# Minibinder design review: ClbS/DfsB family four-helix bundle protein

The target is a ClbS/DfsB family four-helix bundle protein from Chloroflexota, possibly a single domain of it.

Target sequence: MAKQDAIETIEHEWNAFASSAGNFPEESRVLPGAVGYWNVHEALLHVAAWDNEVILLVKKFEATGEKPEWFGLSGDVLDDLNERQVAERRNLDPSLIWAHFRDTHQVLVKFLETCDEHVFVEGTFTGDSISAETWKHYRGHGQDFTRFKESL

Starting minibinder: MENLLESLKDQPLYELPKEVAEELKKQYEKSAKGGKSAIIKLEDTEYGDVYLNITKLGEDFYAVVATTDKGEPLAVVLFEVED

The predicted pose of the binder on its target:
């Protein structure tokens, strides 16, 4: 996928995910079960955390050739990482959670716009990590939201 | 803080003046206890009230997003400052 197509897909899928989150009645957003045991707000924080991880992994790999320390670790270790990332901001007022979710995504898009075309090449570490942890991630959790809405 | 907002507008990535980057880091450290983002309100700018959201992304790596009170983005800047 070419750089511009990747960024357009990322923005499209993020907007769809954000819109799906916003369609929950406010009282439903604190109910557990939107993504695993997480509520809607925790899911936003989780997605924002991985937008940030994409920035860091690309920056590190392009500078040093090294992958992030979490790469290739077991599901239990990744679950612990995800929980710590969510826990950092879980108690913020909802308006601050939404602001963080939106702002982190804007930073991601700005960062990706500065990246060279080779960063987006499918089959490379950076290209596959971007697609997996951005638009595929947004789409996957959007499907979780659809299931959760149907269960309410 | 008026100078801070003007310094952020139209910035290329990583070209934030060193003094501005150091000031943003200081504001982050002052406000962002326990790893939270630091939010700074700039009142009565030419854009109305503006919010600067300063986030530490990594060890020496930060971002700042400036938005209006309606949520409209005015600037998104990534910058490096030694911890």
């Amino acid at each position: 996928m070419a750089k511009q197509d990747a960024i357009e897909t990322i923005e499209h899928e993020w907007n769809a995910f954000a819109s799906s989150a916003g369609n929950f009645p406010e009282e439903s957003r604190v109910l557990p079960g939107a993504v695993g045991y997480w509520n809607v707000h925790e899911a936003l924080l989780h997605v924002a955390a991985w937008d940030n991880e994409v920035i860091l992994l690309v920056k590190k790999f392009e500078a040093t050739g090294e992958k992030p320390e979490w790469f290739g670790l077991s599901g239990d270790v990744l679950d612990d990482l995800n929980e710590r990332q969510v826990a950092e901001r879980r108690n913020l007022d909802p308006s601050l959670i939404w602001a963080h979710f939106r702002d982190t995504h804007q930073v991601l898009v700005k960062f990706l716009e500065t990246c060279d075309e080779h960063v987006f090449v499918e089959g490379t570490f950076t290209g596959d990590s971007i697609s997996a942890e951005t638009w595929k991630h947004y789409r996957g959790h959007g499907q979780d939201f659809t299931r959760f809405k149907e269960s309410l | 803080m008026e100078n801070l907002l003007e310094s952020l507008k139209d910035q290329p990535l990583y070209e934030l003046p060193k003094e501005v980057a150091e000031e943003l880091k200081k504001q982050y450290e002052k406000s962002a206890k326990g790893g939270k983002s630091a939010i700074i309100k700039l009142e009565d700018t030419e854009y109305g009230d503006v919010y600067l959201n300063i986030t530490k992304l990594g060890e020496d790596f930060y971002a700042v997003v400036a938005t209006t009170d309606k949520g409209e983005p005015l600037a998104v800047v990534l910058f490096e400052v030694e911890d």

All structures and binding outcomes here are computed predictions rather than measurements.

## 1. F61Y

In the computational screen, F61Y is predicted to weaken binding. The binder's F61, on strand 3, lies against target I55 and K59. Tyrosine keeps K59 but loses I55, suggesting that a hydroxyl suits this nonpolar patch poorly. A new contact between binder I39 and target L96 does not compensate, and the starting design remains the parent.

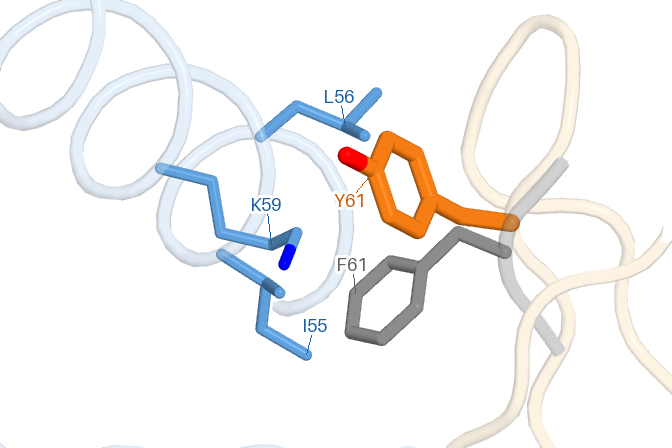
F61Y beside target I55, L56 and K59, with the old side chain in gray, the new one in orange and target residues in blue. The close-ups each come from a single predicted structure, whose polar contacts are dashed; a bond that most other predictions lack is treated as absent in the text.

## 2. K36M

When K36M is introduced into the parent, predicted binding is weakened. The lysine, on strand 1, only grazes target E88 and R89, and methionine grazes these and N52. Binder L13 reaches target K110, but binder N53 and L57 stop packing against target D103 and N52, respectively. Losing a positive charge near E88 may also matter. K36 stays.

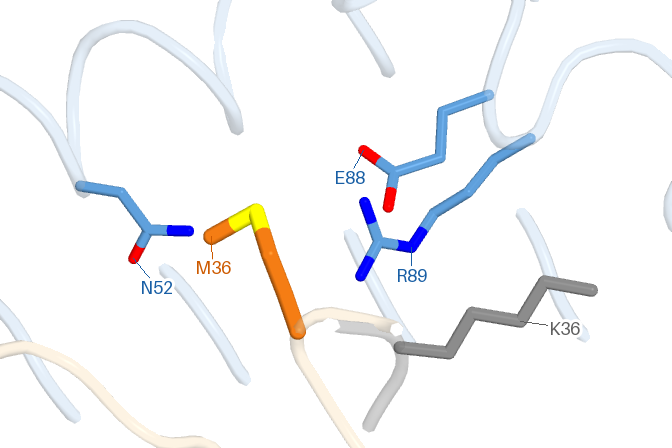
K36M near target N52, E88 and R89, with the old binder laid onto the new pose.

## 3. V65L

The V65L candidate is expected to bind far more weakly than the parent. The valine, on strand 3, rests against target D103, whereas with leucine the binder cannot be placed reliably. The longer side chain probably crowds a close fit between sheet and helix. V65 stays.

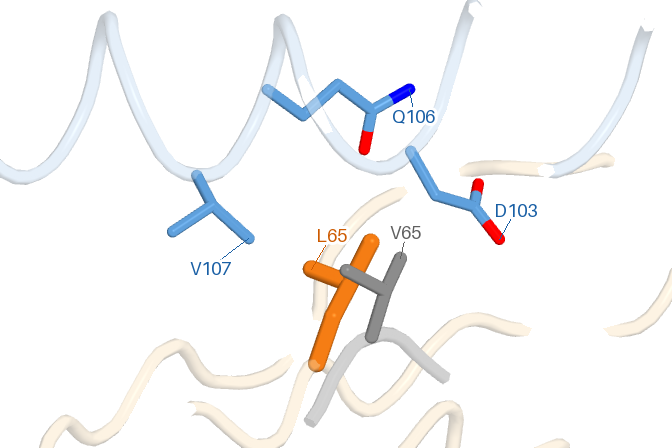
V65L beside target D103, Q106 and V107.

## 4. L78K

L78K is predicted to weaken binding sharply. The leucine, on strand 4, covers target V107, K110 and F111, and the lysine candidate has no dependable binding pose. The likely cost is a positive charge placed on a hydrophobic patch and next to the target's own lysine. The mutation is dropped.

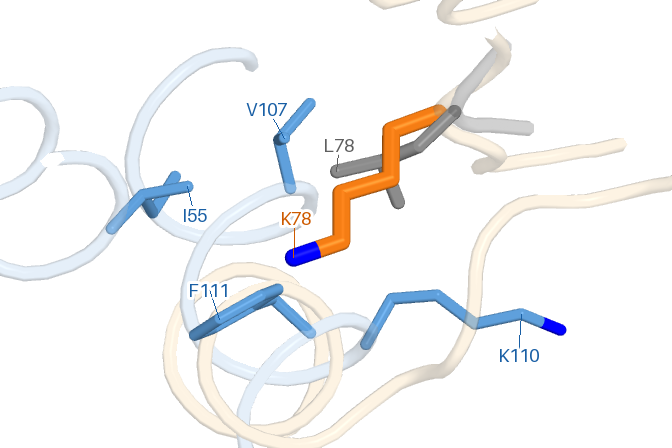
L78K, laid onto the earlier design's pose, with target I55, V107, K110 and F111.

## 5. E80V

With E80V in the parent, modelled binding is much weaker. The glutamate, further along strand 4, forms a salt bridge with target K59. Valine cannot make that pair, and the binder's position becomes uncertain, suggesting that the charge helps locate the sheet. E80 stays.

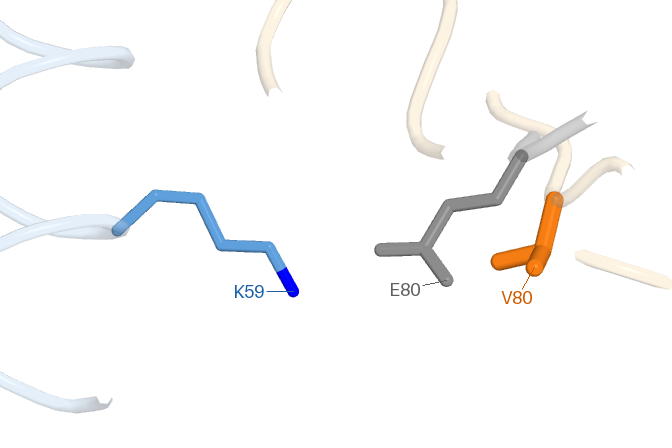
E80V beside target K59.

## 6. G35K

For G35K, computed binding falls far below the parent's. This loop glycine hydrogen-bonds to target R89 through its backbone, and no credible complex emerges with lysine. The loop may need a conformation that only glycine adopts easily, or there may be no room for a long cationic side chain. G35 stays.

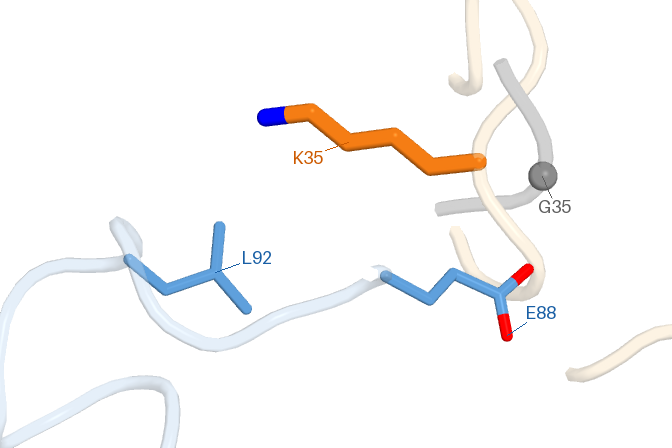
G35K, laid onto the earlier design's pose, with target E88 and L92.

## 7. L13P

The screen predicts that L13P strengthens binding. Leucine and proline both lie against target T114 from this binder loop, and elsewhere binder N53 loses its packing against target D103. The contacts do not explain the gain, though proline may stiffen the loop in a useful shape. This candidate becomes the parent.

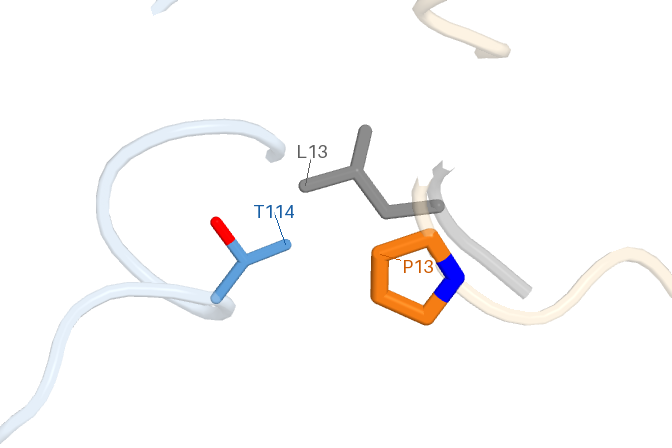
L13P beside target T114.

## 8. V76E

Introducing V76E into the new parent greatly weakens predicted binding. The valine, on strand 4, nestles among target Q106, V107 and K110. Glutamate might seem a partner for K110, yet the candidate finds no reliable pose. Burying a carboxylate against V107 probably costs more than such a pairing could return. V76 stays.

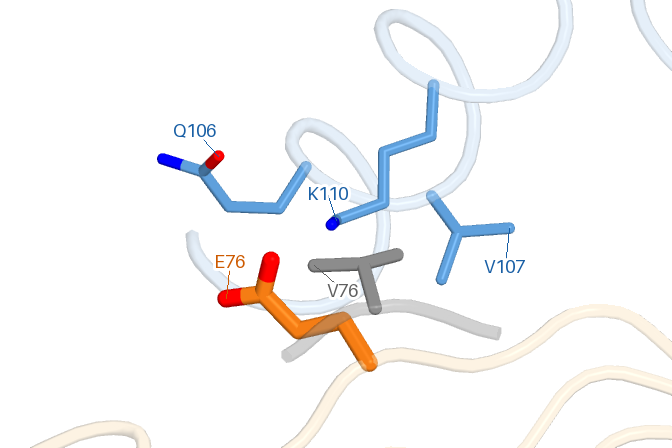
V76E among target Q106, V107 and K110.

## 9. Y14E

The Y14E candidate is expected to bind more weakly than the parent. The loop tyrosine only brushes target F111 and T114, but glutamate makes no lasting contact, and the neighbouring binder P13 comes off T114. The ring may therefore help hold the loop against the helix. Y14 stays.

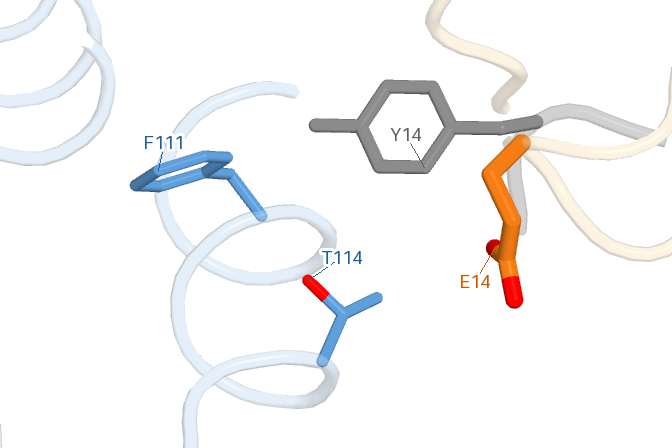
Y14E near target F111 and T114.

## 10. V65A

V65A is predicted to weaken binding substantially. Alanine still meets target D103, but the binder shifts. Binder K36 leaves target E88 for L56 and a salt bridge with E53, and binder S37 replaces G35 in hydrogen-bonding to target R89. Binder P13 also loses target T114.

Together with V65L, this suggests that valine is a spacer of the size needed to seat the sheet. The parent is unchanged.

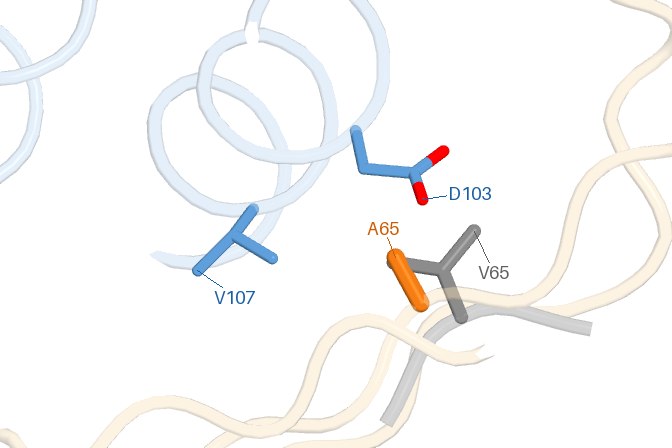
V65A beside target D103 and V107.

## 11. F61W

When the parent takes F61W, modelled binding is much weaker. Tryptophan keeps target I55 and K59 and also reaches F111. However, the backbone hydrogen bonds from binder G35 to target R89 and from binder L57 to target N52 disappear, as does the contact of binder L78 with target V107.

The larger ring may prop the surfaces apart. As with tyrosine, adding to the phenyl ring appears to spoil its fit, so F61 stays.

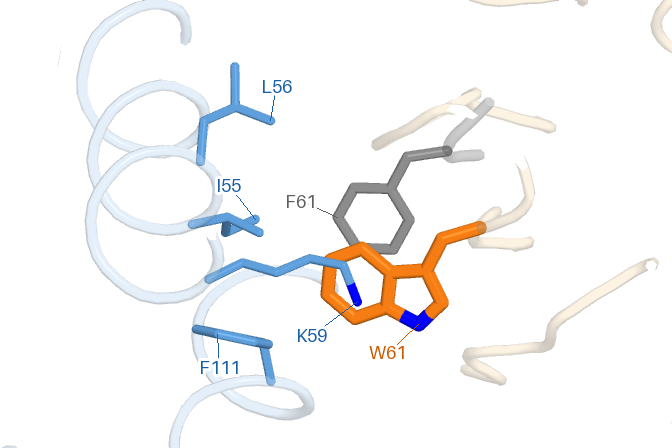
F61W with target I55, L56, K59 and F111.

## 12. L78I

For L78I, computed binding is on par with the parent's. Isoleucine holds target V107 and F111 but gives up K110. Binder K36 meanwhile trades its packing and salt bridge with target E88 for contact with L92. Set against L78K, this suggests that hydrophobic character matters more here than exact branching. With no clear gain, L78 stays.

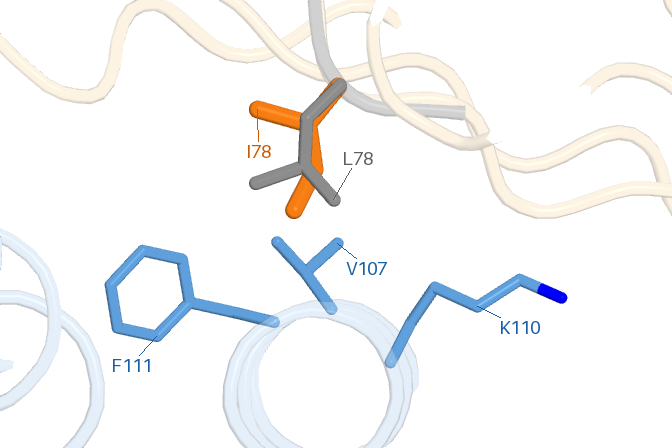
L78I with target V107, K110 and F111.

## 13. L57K

The screen predicts a large loss of binding for L57K. In the parent, this strand 2 leucine lies against target N52 and V107 and hydrogen-bonds to N52 through its backbone. Lysine leaves the binding mode unresolved, plausibly because its charge is poorly accommodated beside V107. The mutation is dropped.

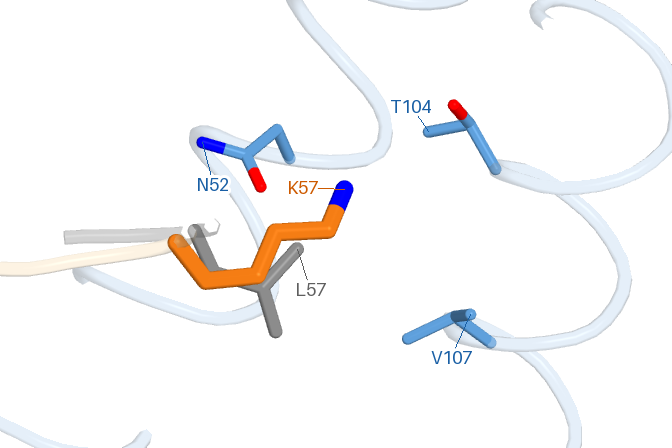
L57K, laid onto the earlier design's pose, with target N52, T104 and V107.

## 14. L57T

Placing L57T in the parent greatly weakens predicted binding. Threonine is uncharged and could in principle keep the backbone bond to target N52, but again no trustworthy pose results. Charge alone therefore cannot account for both outcomes at this position. Leucine's nonpolar bulk probably matters, whether against target V107 or within the binder's fold, and L57 stays.

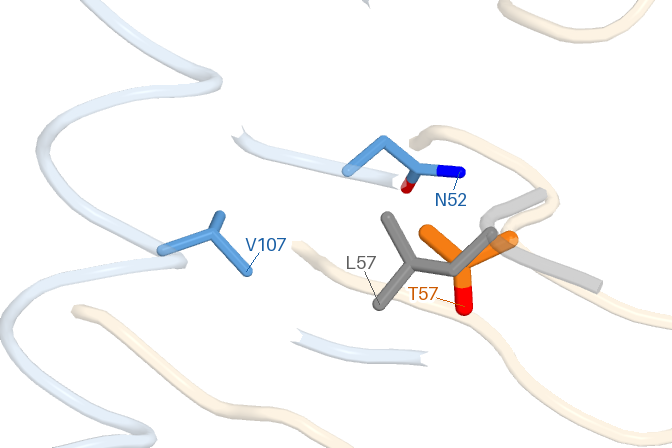
L57T, laid onto the earlier design's pose, with target N52 and V107.

## 15. V77N

The V77N candidate is expected to bind more strongly than the parent. Neither valine nor asparagine makes lasting contact with the target from this strand 4 position. Binder L57 even loses its backbone bond to target N52, and binder L78 comes off target V107.

The contacts do not account for the improvement, which may arise indirectly from a change in the sheet's shape. This candidate, carrying L13P+V77N, becomes the parent.

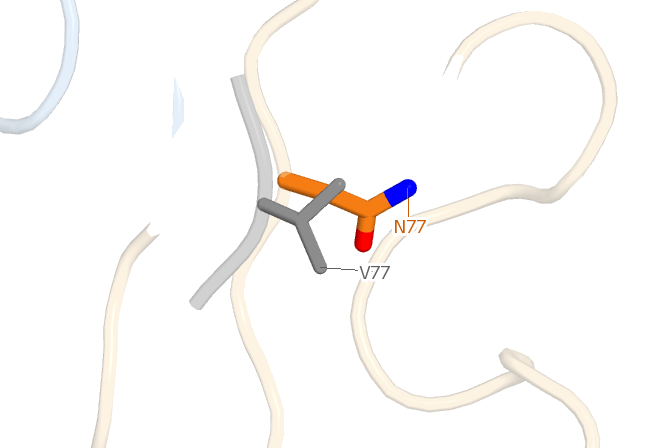
V77N, with no target residue close enough to be drawn.

## 16. P13F

P13F is predicted to weaken binding sharply. Proline in this parent touches target K110 and T114, and phenylalanine adds F111. Binder I39 gains target L96, binder L57 gains target N52, and binder L78 exchanges target K110 for V107.

The added contacts do not explain the loss. Since proline also outperforms leucine, this loop appears to benefit more from a compact, constrained residue than from hydrophobic bulk. P13 stays.

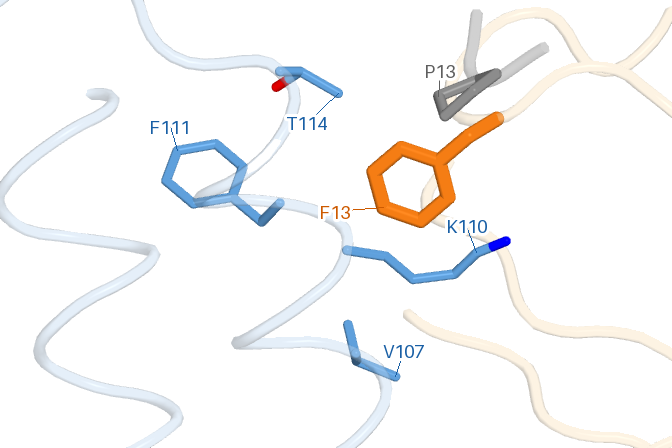
P13F with target V107, K110, F111 and T114.

## 17. V76E

When V76E is introduced into the parent that now carries N77, modelled binding is much weaker. Valine's fit among target Q106, V107 and K110 again gives way to an uncertain placement of the binder. The same result in both backgrounds supports the inference that this site needs a nonpolar side chain. V76 stays.

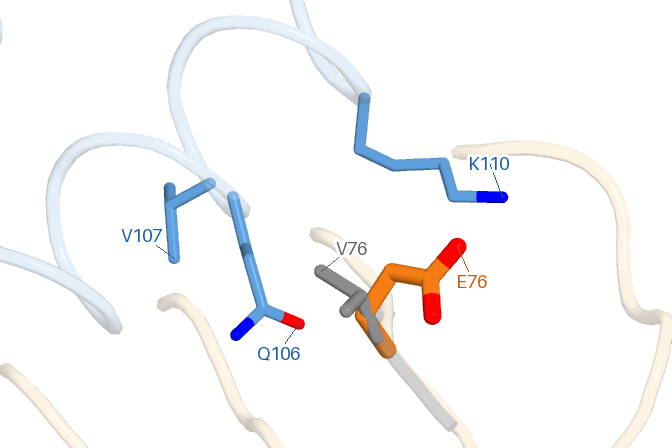
V76E, laid onto the earlier design's pose, with target Q106, V107 and K110.

## 18. V65A

For V65A in the L13P+V77N background, computed binding is weaker than the parent's, though the drop is less severe than before. Alanine keeps contact with target D103 and the binder again shifts, pairing binder K36 with target E53 and binder S37 with target R89. Binder L57 gains packing against target N52, while binder N53 loses its hydrogen bond to target D103. The recurring shift supports a spacer role for V65, which stays.

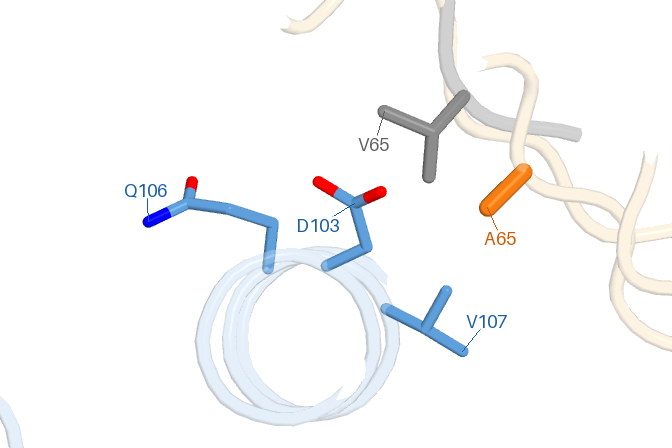
V65A with target D103, Q106 and V107.

## The resulting design

The best design overall is candidate 15, L13P+V77N. It is predicted to bind far better than the starting design, and its interface is modelled with confidence.

Final sequence: MENLLESLKDQPPYELPKEVAEELKKQYEKSAKGGKSAIIKLEDTEYGDVYLNITKLGEDFYAVVATTDKGEPLAVNLFEVED

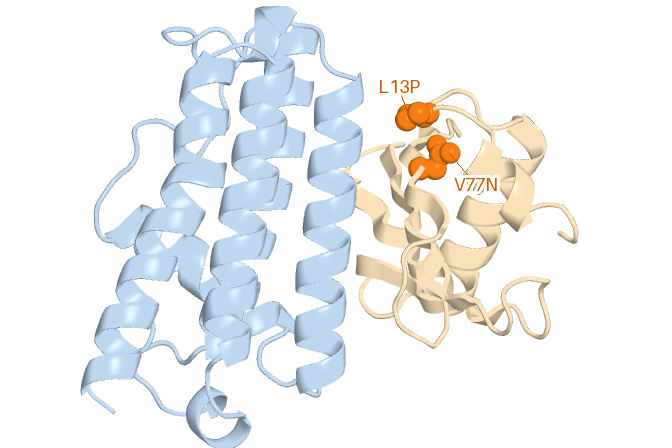
The whole final complex, with the target in pale blue, the binder in pale orange and the side chains that differ from the start as orange spheres.

## What this target wants from a binder

The predictions favor a closely fitted, largely nonpolar sheet laid across the target's helices. Binder V76 sits among target Q106, V107 and K110, binder A63 meets V107, and binder L78 covers K110 and F111. Position 78 also accepts isoleucine. Valine is preferred at binder position 65 against target D103, and phenylalanine at position 61 against target I55 and K59. Leucine is preferred at position 57 over lysine or threonine, although it is not among the final design's steady contacts.

Around this core, the predictions favor an acidic residue at binder position 80 to pair with target K59, glycine at 35, and lysine at 36 near target E88. Binder N53 hydrogen-bonds to target D103, but like A63 it is untested by mutation. Near target T114, the favored loop has proline at 13 and tyrosine at 14. Asparagine at 77 helps without evident contact.

The predictions argue against glutamate at binder position 76 or 14, lysine at 78 or 35, any tested change of size at 65, larger rings at 61 and bulk at 13. Extra contacts alone are a poor guide: F61W and P13F both reach target F111, and both are predicted to bind far more weakly than their parents.